The binder covers a helical surface of its target, a DUF721 domain-containing protein from the Bacteroidota/Chlorobiota group, where charged and polar side chains lie among hydrophobic ones. The binder is a nanobody, numbered sequentially along its chain rather than by an antibody scheme.

Target sequence: MPADGPRPLGEVLKEVIDELGVQEEVDEARVVETWASLAGEKINSVTESAWMKGSTLYVKITSAAWRQELHMNRRKWRDRLNGALEAELVDEIVFR

Starting nanobody: EVQLVESGGGLVQAGGSLRLSCVASGITISDDWLAWYRQPPGNERDWVATILGDFLDYADSVKGRFTVSRDNAKNTLYLQMNSLEPEDTATYYCWDLDYDIWGQGTLVTVSS

In silico complex, binder last:
């Protein structure tokens, strides 16, 4: 703000993030990136896309056999994901 | 020729332990999604445990008693079964999801 004089960039950036509510978008990006890291090469090779909607991580899997097995283990994957995030950001993983 | 061969089953008293082996030939299983299933007499095949890299998951009924592991040098999947109970009686199968192949099974009988 010109009338307020100079302010540290970090302080101004934090205010903009808080005002616009973009912290959720940052958290969602962290979830998707953390999932890709945890899932590893094999699961990523059968993954078409992953995205957050609310507190649910959606992962589109191109192989029916992989999708079925991932679905069976989805709670363990969710708990492992939240553990790596050090926060309970994901309530559910849906493999589709 | 590609195959999985289970071994190590047998008759054991309740409270006992067994280690099952699943040896793969014709494929390398070191990076595969591997699982143990079991089929109790007269029942459907039930999931027991899964391993993929450092990801491990277990059915609630076996948590704390069974441990799945892999020896890549021997191309072998293991299931260590401790504190066995009569309800653990079943034919145990290993499965490789990547190749969609099953072993022939090994029978475990737990007597009271």
């Amino acid at each position: 703000m010109p009338a307020d004089g100079p302010r540290p960039l970090g302080e101004v950036l934090k205010e903009v993030i808080d005002e616009l509510g973009v912290q959720e978008e940052v958290d969602e990006a962290r979830v998707v990136e953390t999932w890709a890291s945890l899932a590893g090469e094999k699961i990523n090779s059968v993954t078409e896309s992953a995205w957050m909607k609310g507190s649910t991580l959606y992962v589109k899997i191109t192989s029916a056999a992989w999708r079925q097995e991932l679905h069976m283990n989805r709670r363990k994957w969710r708990d492992r994901l939240n553990g790596a995030l050090e926060a309970e950001l994901v309530d559910e993983i849906v493999f589709r | 020729e590609v195959q999985l061969v289970e071994s190590g089953g047998g008759l054991v008293q309740a409270g006992g332990s067994l280690r099952l082996s699943c040896v793969a030939s014709g494929i390398t299983i070191s990076d595969d999604w591997l699982a143990w299933y079991r089929q109790p007499p007269g029942n459907e095949r039930d999931w027991v445990a899964t391993i993929l890299g450092d990801f491990l998951d277990y059915a609630d009924s076996v948590k704390g008693r069974f441990t799945v592991s892999r020896d890549n040098a021997k191309n072998t999947l293991y299931l260590q079964m401790n504190s066995l109970e009569p309800e653990d009686t079943a034919t145990y199968y290993c499965w490789d999801l990547d190749y969609d192949i099953w072993g022939q099974g090994t029978l475990v009988t737990v007597s009271s």

Nothing here is measured in a lab: the structures are computed, and each effect is judged by how a prediction model scores the interface. Each step makes one replacement in the template, the best design so far.

## Step 1: position 31

In the nanobody's CDR1, D to E at position 31 is predicted to be neutral. Both acids only graze the target's K42, so the extra length adds little, although binder D98 now packs against that lysine. The starting design remains the template.

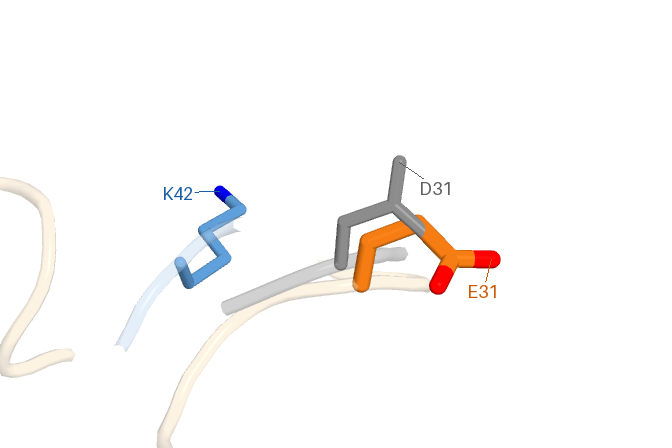
D to E at position 31 near target K42, with the old side chain gray, the new one orange and target residues blue. These views use one predicted model apiece and draw its polar contacts as dashes; some don't hold up in repeat predictions, and the text doesn't count them.

## Step 2: position 55

F to L at position 55, in CDR2, is far inferior by the score. The phenyl ring lies against target N73, K76, W77 and R80, whereas the leucine variant cannot be placed reliably. A flat aromatic face probably suits the indole and long basic side chains here, and F55 stays.

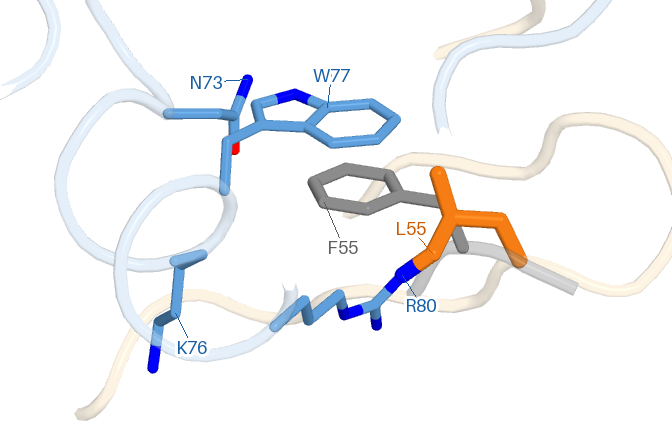
F to L at position 55, with target N73, K76, W77 and R80.

## Step 3: position 55

F to S at position 55 is predicted to be deleterious and is dropped. Serine merely brushes target K76, and the nanobody shifts. Binder W33 and T50 gain hydrogen bonds to target E69, but the salt bridge from binder D32 to K42 goes, as does the packing of W33 on N73 and L52 on I43. The ring may help fix the whole orientation, though the contacts do not explain why serine costs less than leucine.

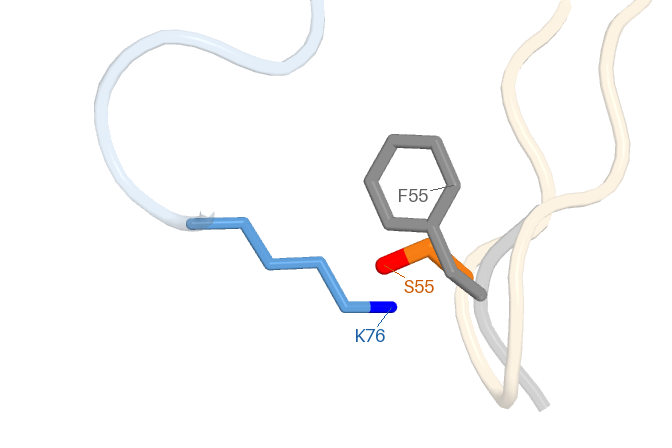
F to S at position 55 near target K76, with the old binder laid onto the new pose.

## Step 4: position 95

In CDR3, W to Q at position 95 is inferior by the score. Tryptophan packs against target E69, and with glutamine the binding mode becomes uncertain. Glutamine could hydrogen-bond to an acid, but the broad ring, which is kept, seems more useful.

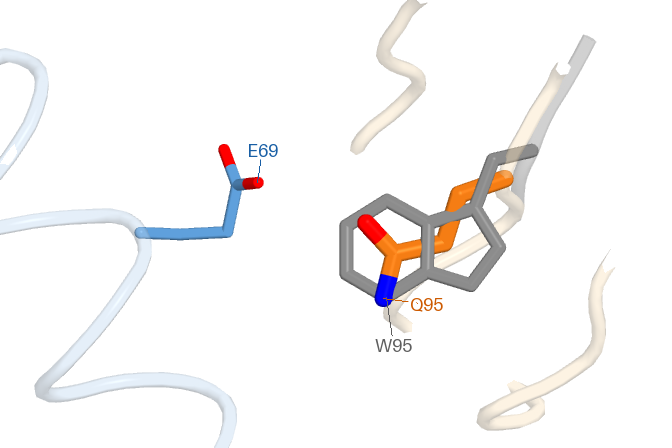
W to Q at position 95, with target E69.

## Step 5: position 55

F to W at position 55 is predicted to be strongly deleterious. No dependable complex emerges, so aromatic character alone is not enough. The space among target N73, K76, W77 and R80 may fit a single ring but not a fused pair.

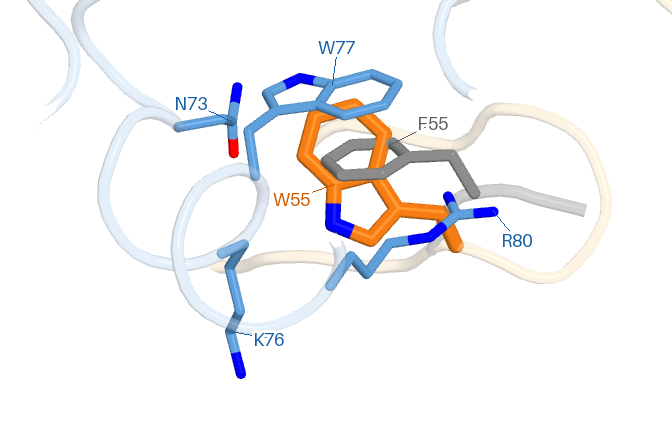
F to W at position 55, with target N73, K76, W77 and R80.

## Step 6: position 52

L to I at position 52, in CDR2, gives an inferior design by the score. Leucine makes a hydrophobic contact with target I43, while its isomer leaves the placement in doubt. Branching nearer the backbone may spoil the fit, and leucine stays.

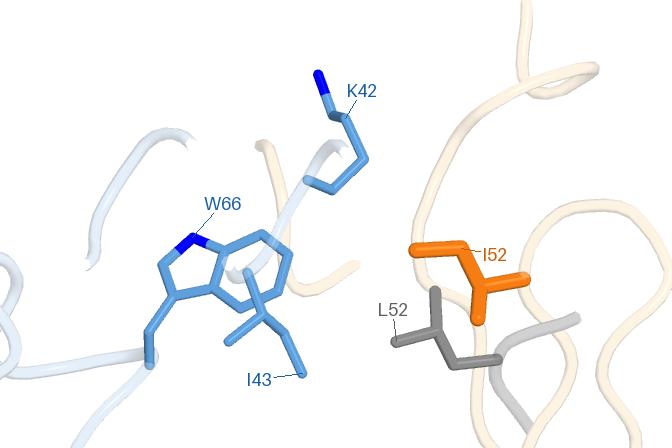
L to I at position 52, with target K42, I43 and W66.

## Step 7: position 57

For D to Y at position 57, also in CDR2, the prediction is strongly deleterious. Aspartate hydrogen-bonds to target N73 and rests against it and K76. The tyrosine variant, which has no trustworthy pose, plausibly suffers from added bulk and from losing a negative charge near lysine.

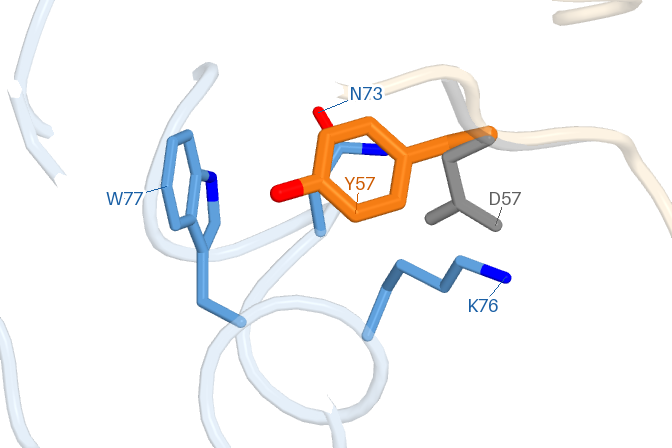
D to Y at position 57, with target N73, K76 and W77 and the variant laid onto the earlier design's pose.

## Step 8: position 97

By the score, L to F at position 97 in CDR3 is far inferior. Leucine nestles against target A65, W66 and E69, and with phenylalanine the model settles on no clear arrangement. A rigid ring may be too large for this spot.

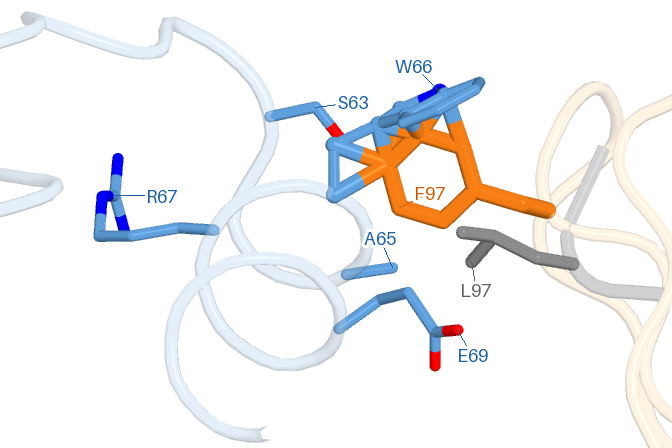
L to F at position 97, with target S63, A65, W66, R67 and E69.

## Step 9: position 97

L to Q at position 97 is predicted to be strongly deleterious too, and the docking is again uncertain. Glutamine is closer to leucine in size, but its amide is presumably a poor partner for the nonpolar surfaces of target A65 and W66. The template keeps L97.

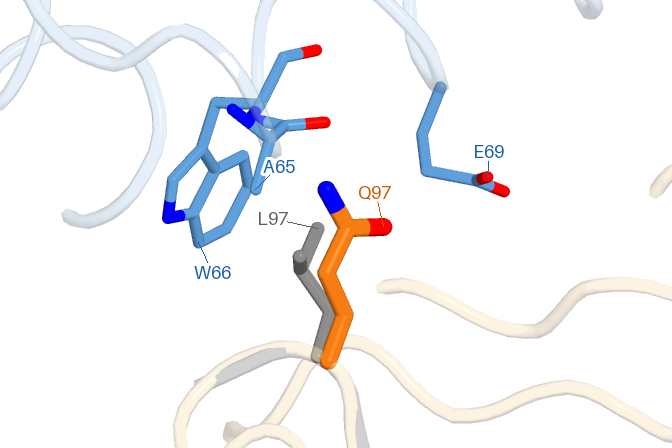
L to Q at position 97, with target A65, W66 and E69 and the variant laid onto the earlier design's pose.

## Step 10: position 98

Next door in CDR3, D to T at position 98 is far inferior by the score. Aspartate forms a salt bridge with target K42, which uncharged threonine cannot do, and the complex is no longer well defined. Binder D32 pairs with the same lysine but apparently cannot compensate.

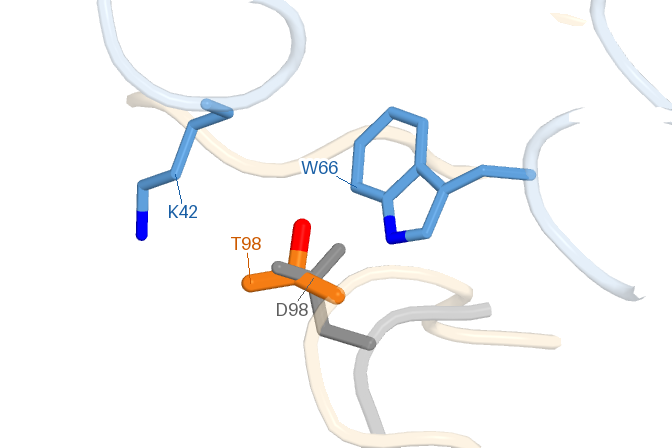
D to T at position 98, with target K42 and W66.

## Step 11: position 54

D to T at position 54, in CDR2, is predicted to be deleterious. Aspartate holds target R80 through a salt bridge and a backbone hydrogen bond, while the threonine variant lacks a credible pose. The lost charge is a likely cause, and the starting design is still the template.

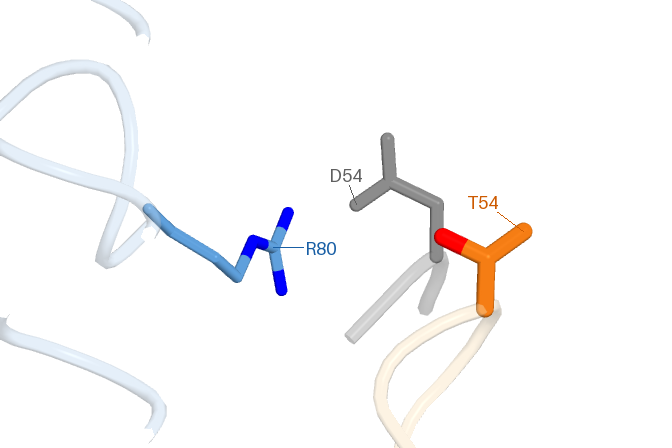
D to T at position 54, with target R80.

## Step 12: position 33

In CDR1, W to F at position 33 is predicted to be beneficial. Tryptophan touches target W66, E69, L70 and N73. Phenylalanine keeps only W66 and E69, while binder T50 now packs against N73. The smaller ring may let the surfaces settle together more comfortably, a reminder that more contacts need not mean a better fit. This variant becomes the template.

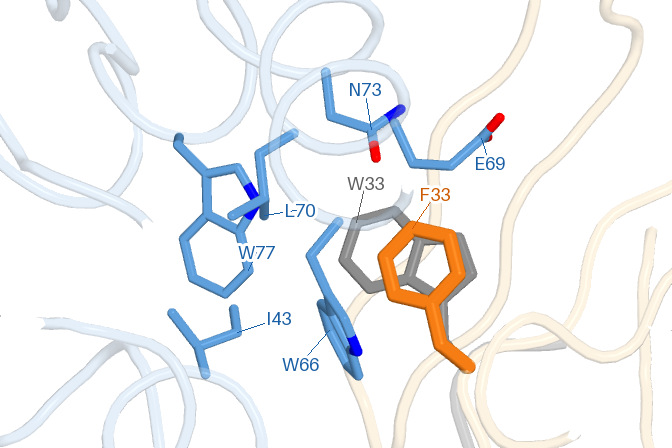
W to F at position 33, with target I43, W66, E69, L70, N73 and W77.

## Step 13: position 52

L to T at position 52 is far inferior to the new template by the score. Leucine's contact with target I43 gives way to an unresolved binding mode. Threonine branches early like isoleucine and is also shorter and more polar, which may explain the heavier penalty.

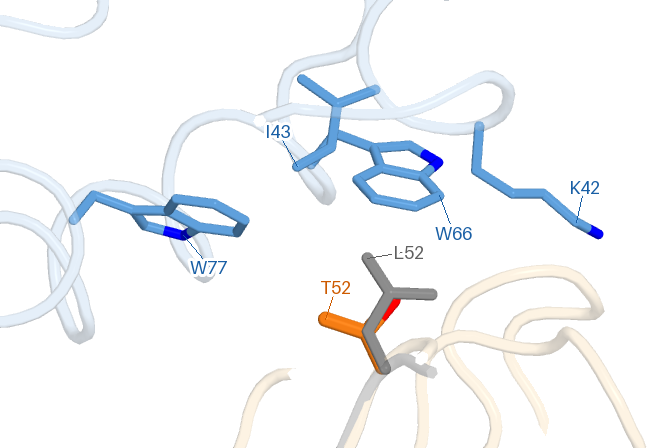
L to T at position 52, with target K42, I43, W66 and W77 and the variant laid onto the earlier design's pose.

## Step 14: position 33

F to Y at position 33 is superior by the score. The ring still packs against target W66 and E69, and the residue now hydrogen-bonds to E69 and N73, though binder T50 loses its contact with N73. The added hydroxyl appears to satisfy polar neighbors without restoring tryptophan's bulk. Y33 is carried forward in the template.

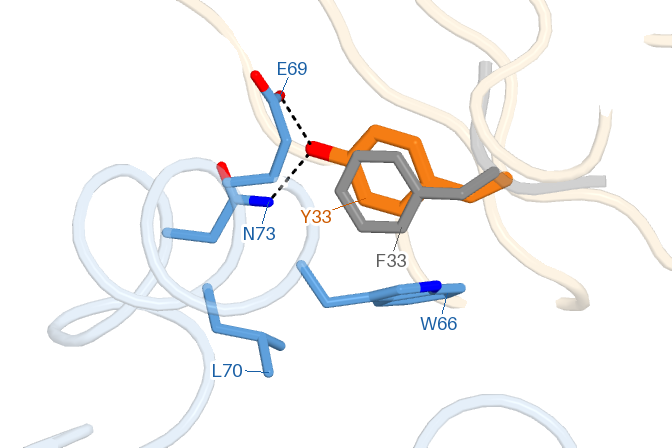
F to Y at position 33, with target W66, E69, L70 and N73.

## Step 15: position 52

L to W at position 52 is predicted to be strongly deleterious. In this template leucine touches target W66 as well as I43, but the tryptophan variant finds no convincing placement. Taken with isoleucine and threonine, this suggests a hydrophobic site that is selective about both size and shape.

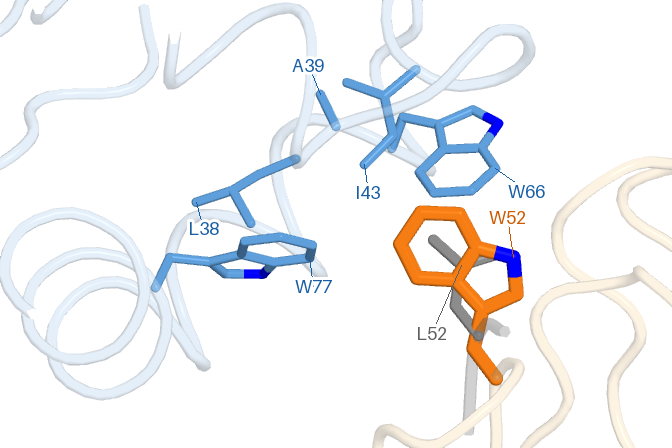
L to W at position 52, with target L38, A39, I43, W66 and W77.

## Step 16: position 97

L to I at position 97 is inferior by the score and is not kept. Isoleucine still meets target A65, W66 and E69, so the cost may lie in changes elsewhere. Binder Y33 trades its hydrogen bond to E69 for one to W77 and gains contact with L70, while binder W47 bonds to E69. Binder L52 lets go of I43 and W66.

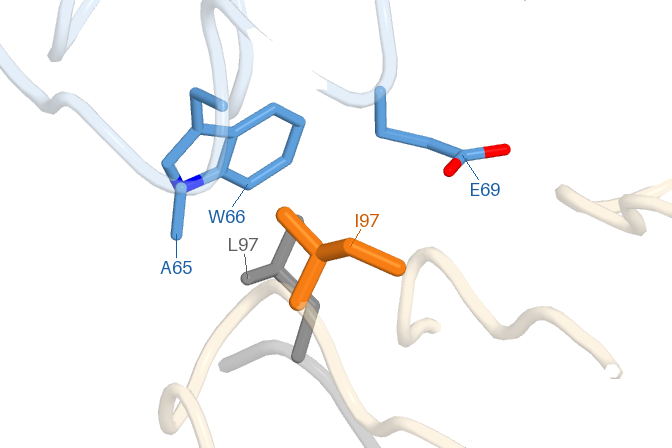
L to I at position 97, with target A65, W66 and E69.

## Step 17: position 56

The prediction for L to Q at position 56, in CDR2, is strongly deleterious. Either residue only skims target K76, so direct contacts do not explain the drop. The backbone hydrogen bond between binder D54 and target R80 disappears, hinting that L56, which stays, supports the loop's shape.

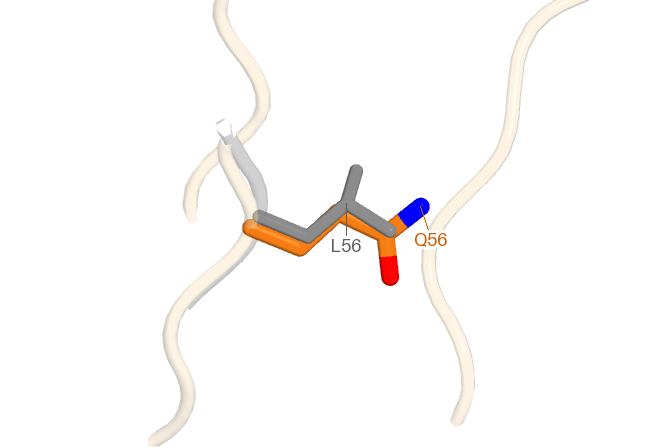
L to Q at position 56, with no target residue close enough to be drawn.

## Step 18: position 55

F to L at position 55, now tried alongside Y33, is far inferior by the score. Without the ring against target N73, K76, W77 and R80, the pose is once more unreliable. The improvement in CDR1 does not seem to make F55 dispensable.

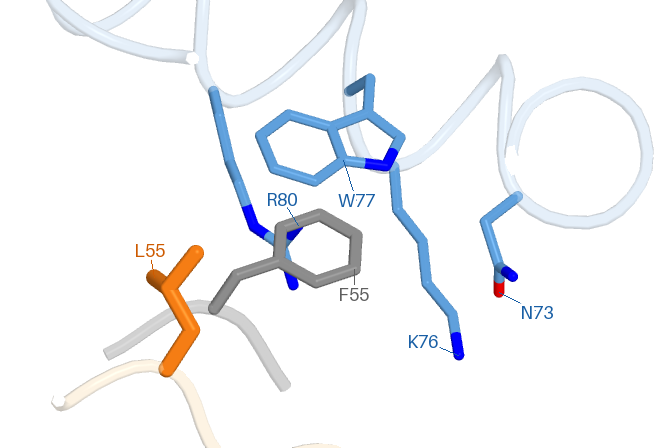
F to L at position 55, with target N73, K76, W77 and R80.

## Step 19: position 97

L to N at position 97 is predicted to be strongly deleterious. Leucine's packing on target A65, W66 and E69 is exchanged for a complex the model cannot pin down. As with glutamine, a polar amide seems ill suited to this patch, and the template is unchanged.

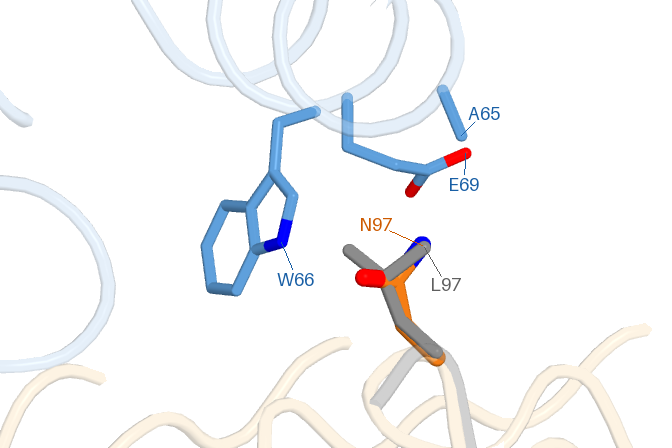
L to N at position 97, with target A65, W66 and E69 and the variant laid onto the earlier design's pose.

## What the target wants

The best design is that of step 14, which differs from the start only by W to Y at position 33. It is far superior to the start by the score, and its interface is predicted with moderate confidence.

Final nanobody: EVQLVESGGGLVQAGGSLRLSCVASGITISDDYLAWYRQPPGNERDWVATILGDFLDYADSVKGRFTVSRDNAKNTLYLQMNSLEPEDTATYYCWDLDYDIWGQGTLVTVSS

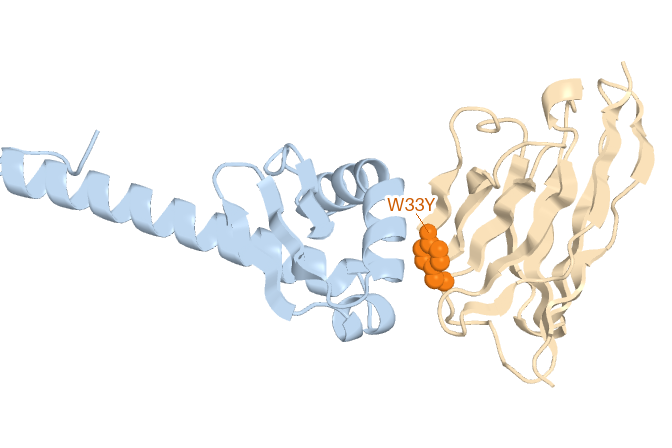
The whole final complex, with the target pale blue, the binder pale orange and the side chain that differs from the start as orange spheres.

The predictions favor aromatic residues matched in size to their sites. Binder position 33 does best with tyrosine, which packs on target W66 and E69 and hydrogen-bonds to E69 and N73. Position 55 prefers phenylalanine against N73, K76, W77 and R80, and position 95 prefers tryptophan to glutamine beside E69. Leucine is favored at 52, against I43 and W66, at 97, against A65, W66 and E69, and at 56, probably for loop support.

The target's basic residues are best met by acids: binder D98 at K42, D54 at R80 and D57 near K76. Binder D32 also pairs with K42, and framework Y37 and W47 meet E69 and M72, but these positions are untested.

The predictions argue against removing the acids at 54, 57 and 98, putting larger rings at 52, 55 or 97, and giving up the ring at 55. They also disfavor polar residues in place of the leucines, and even isoleucine at 52 or 97.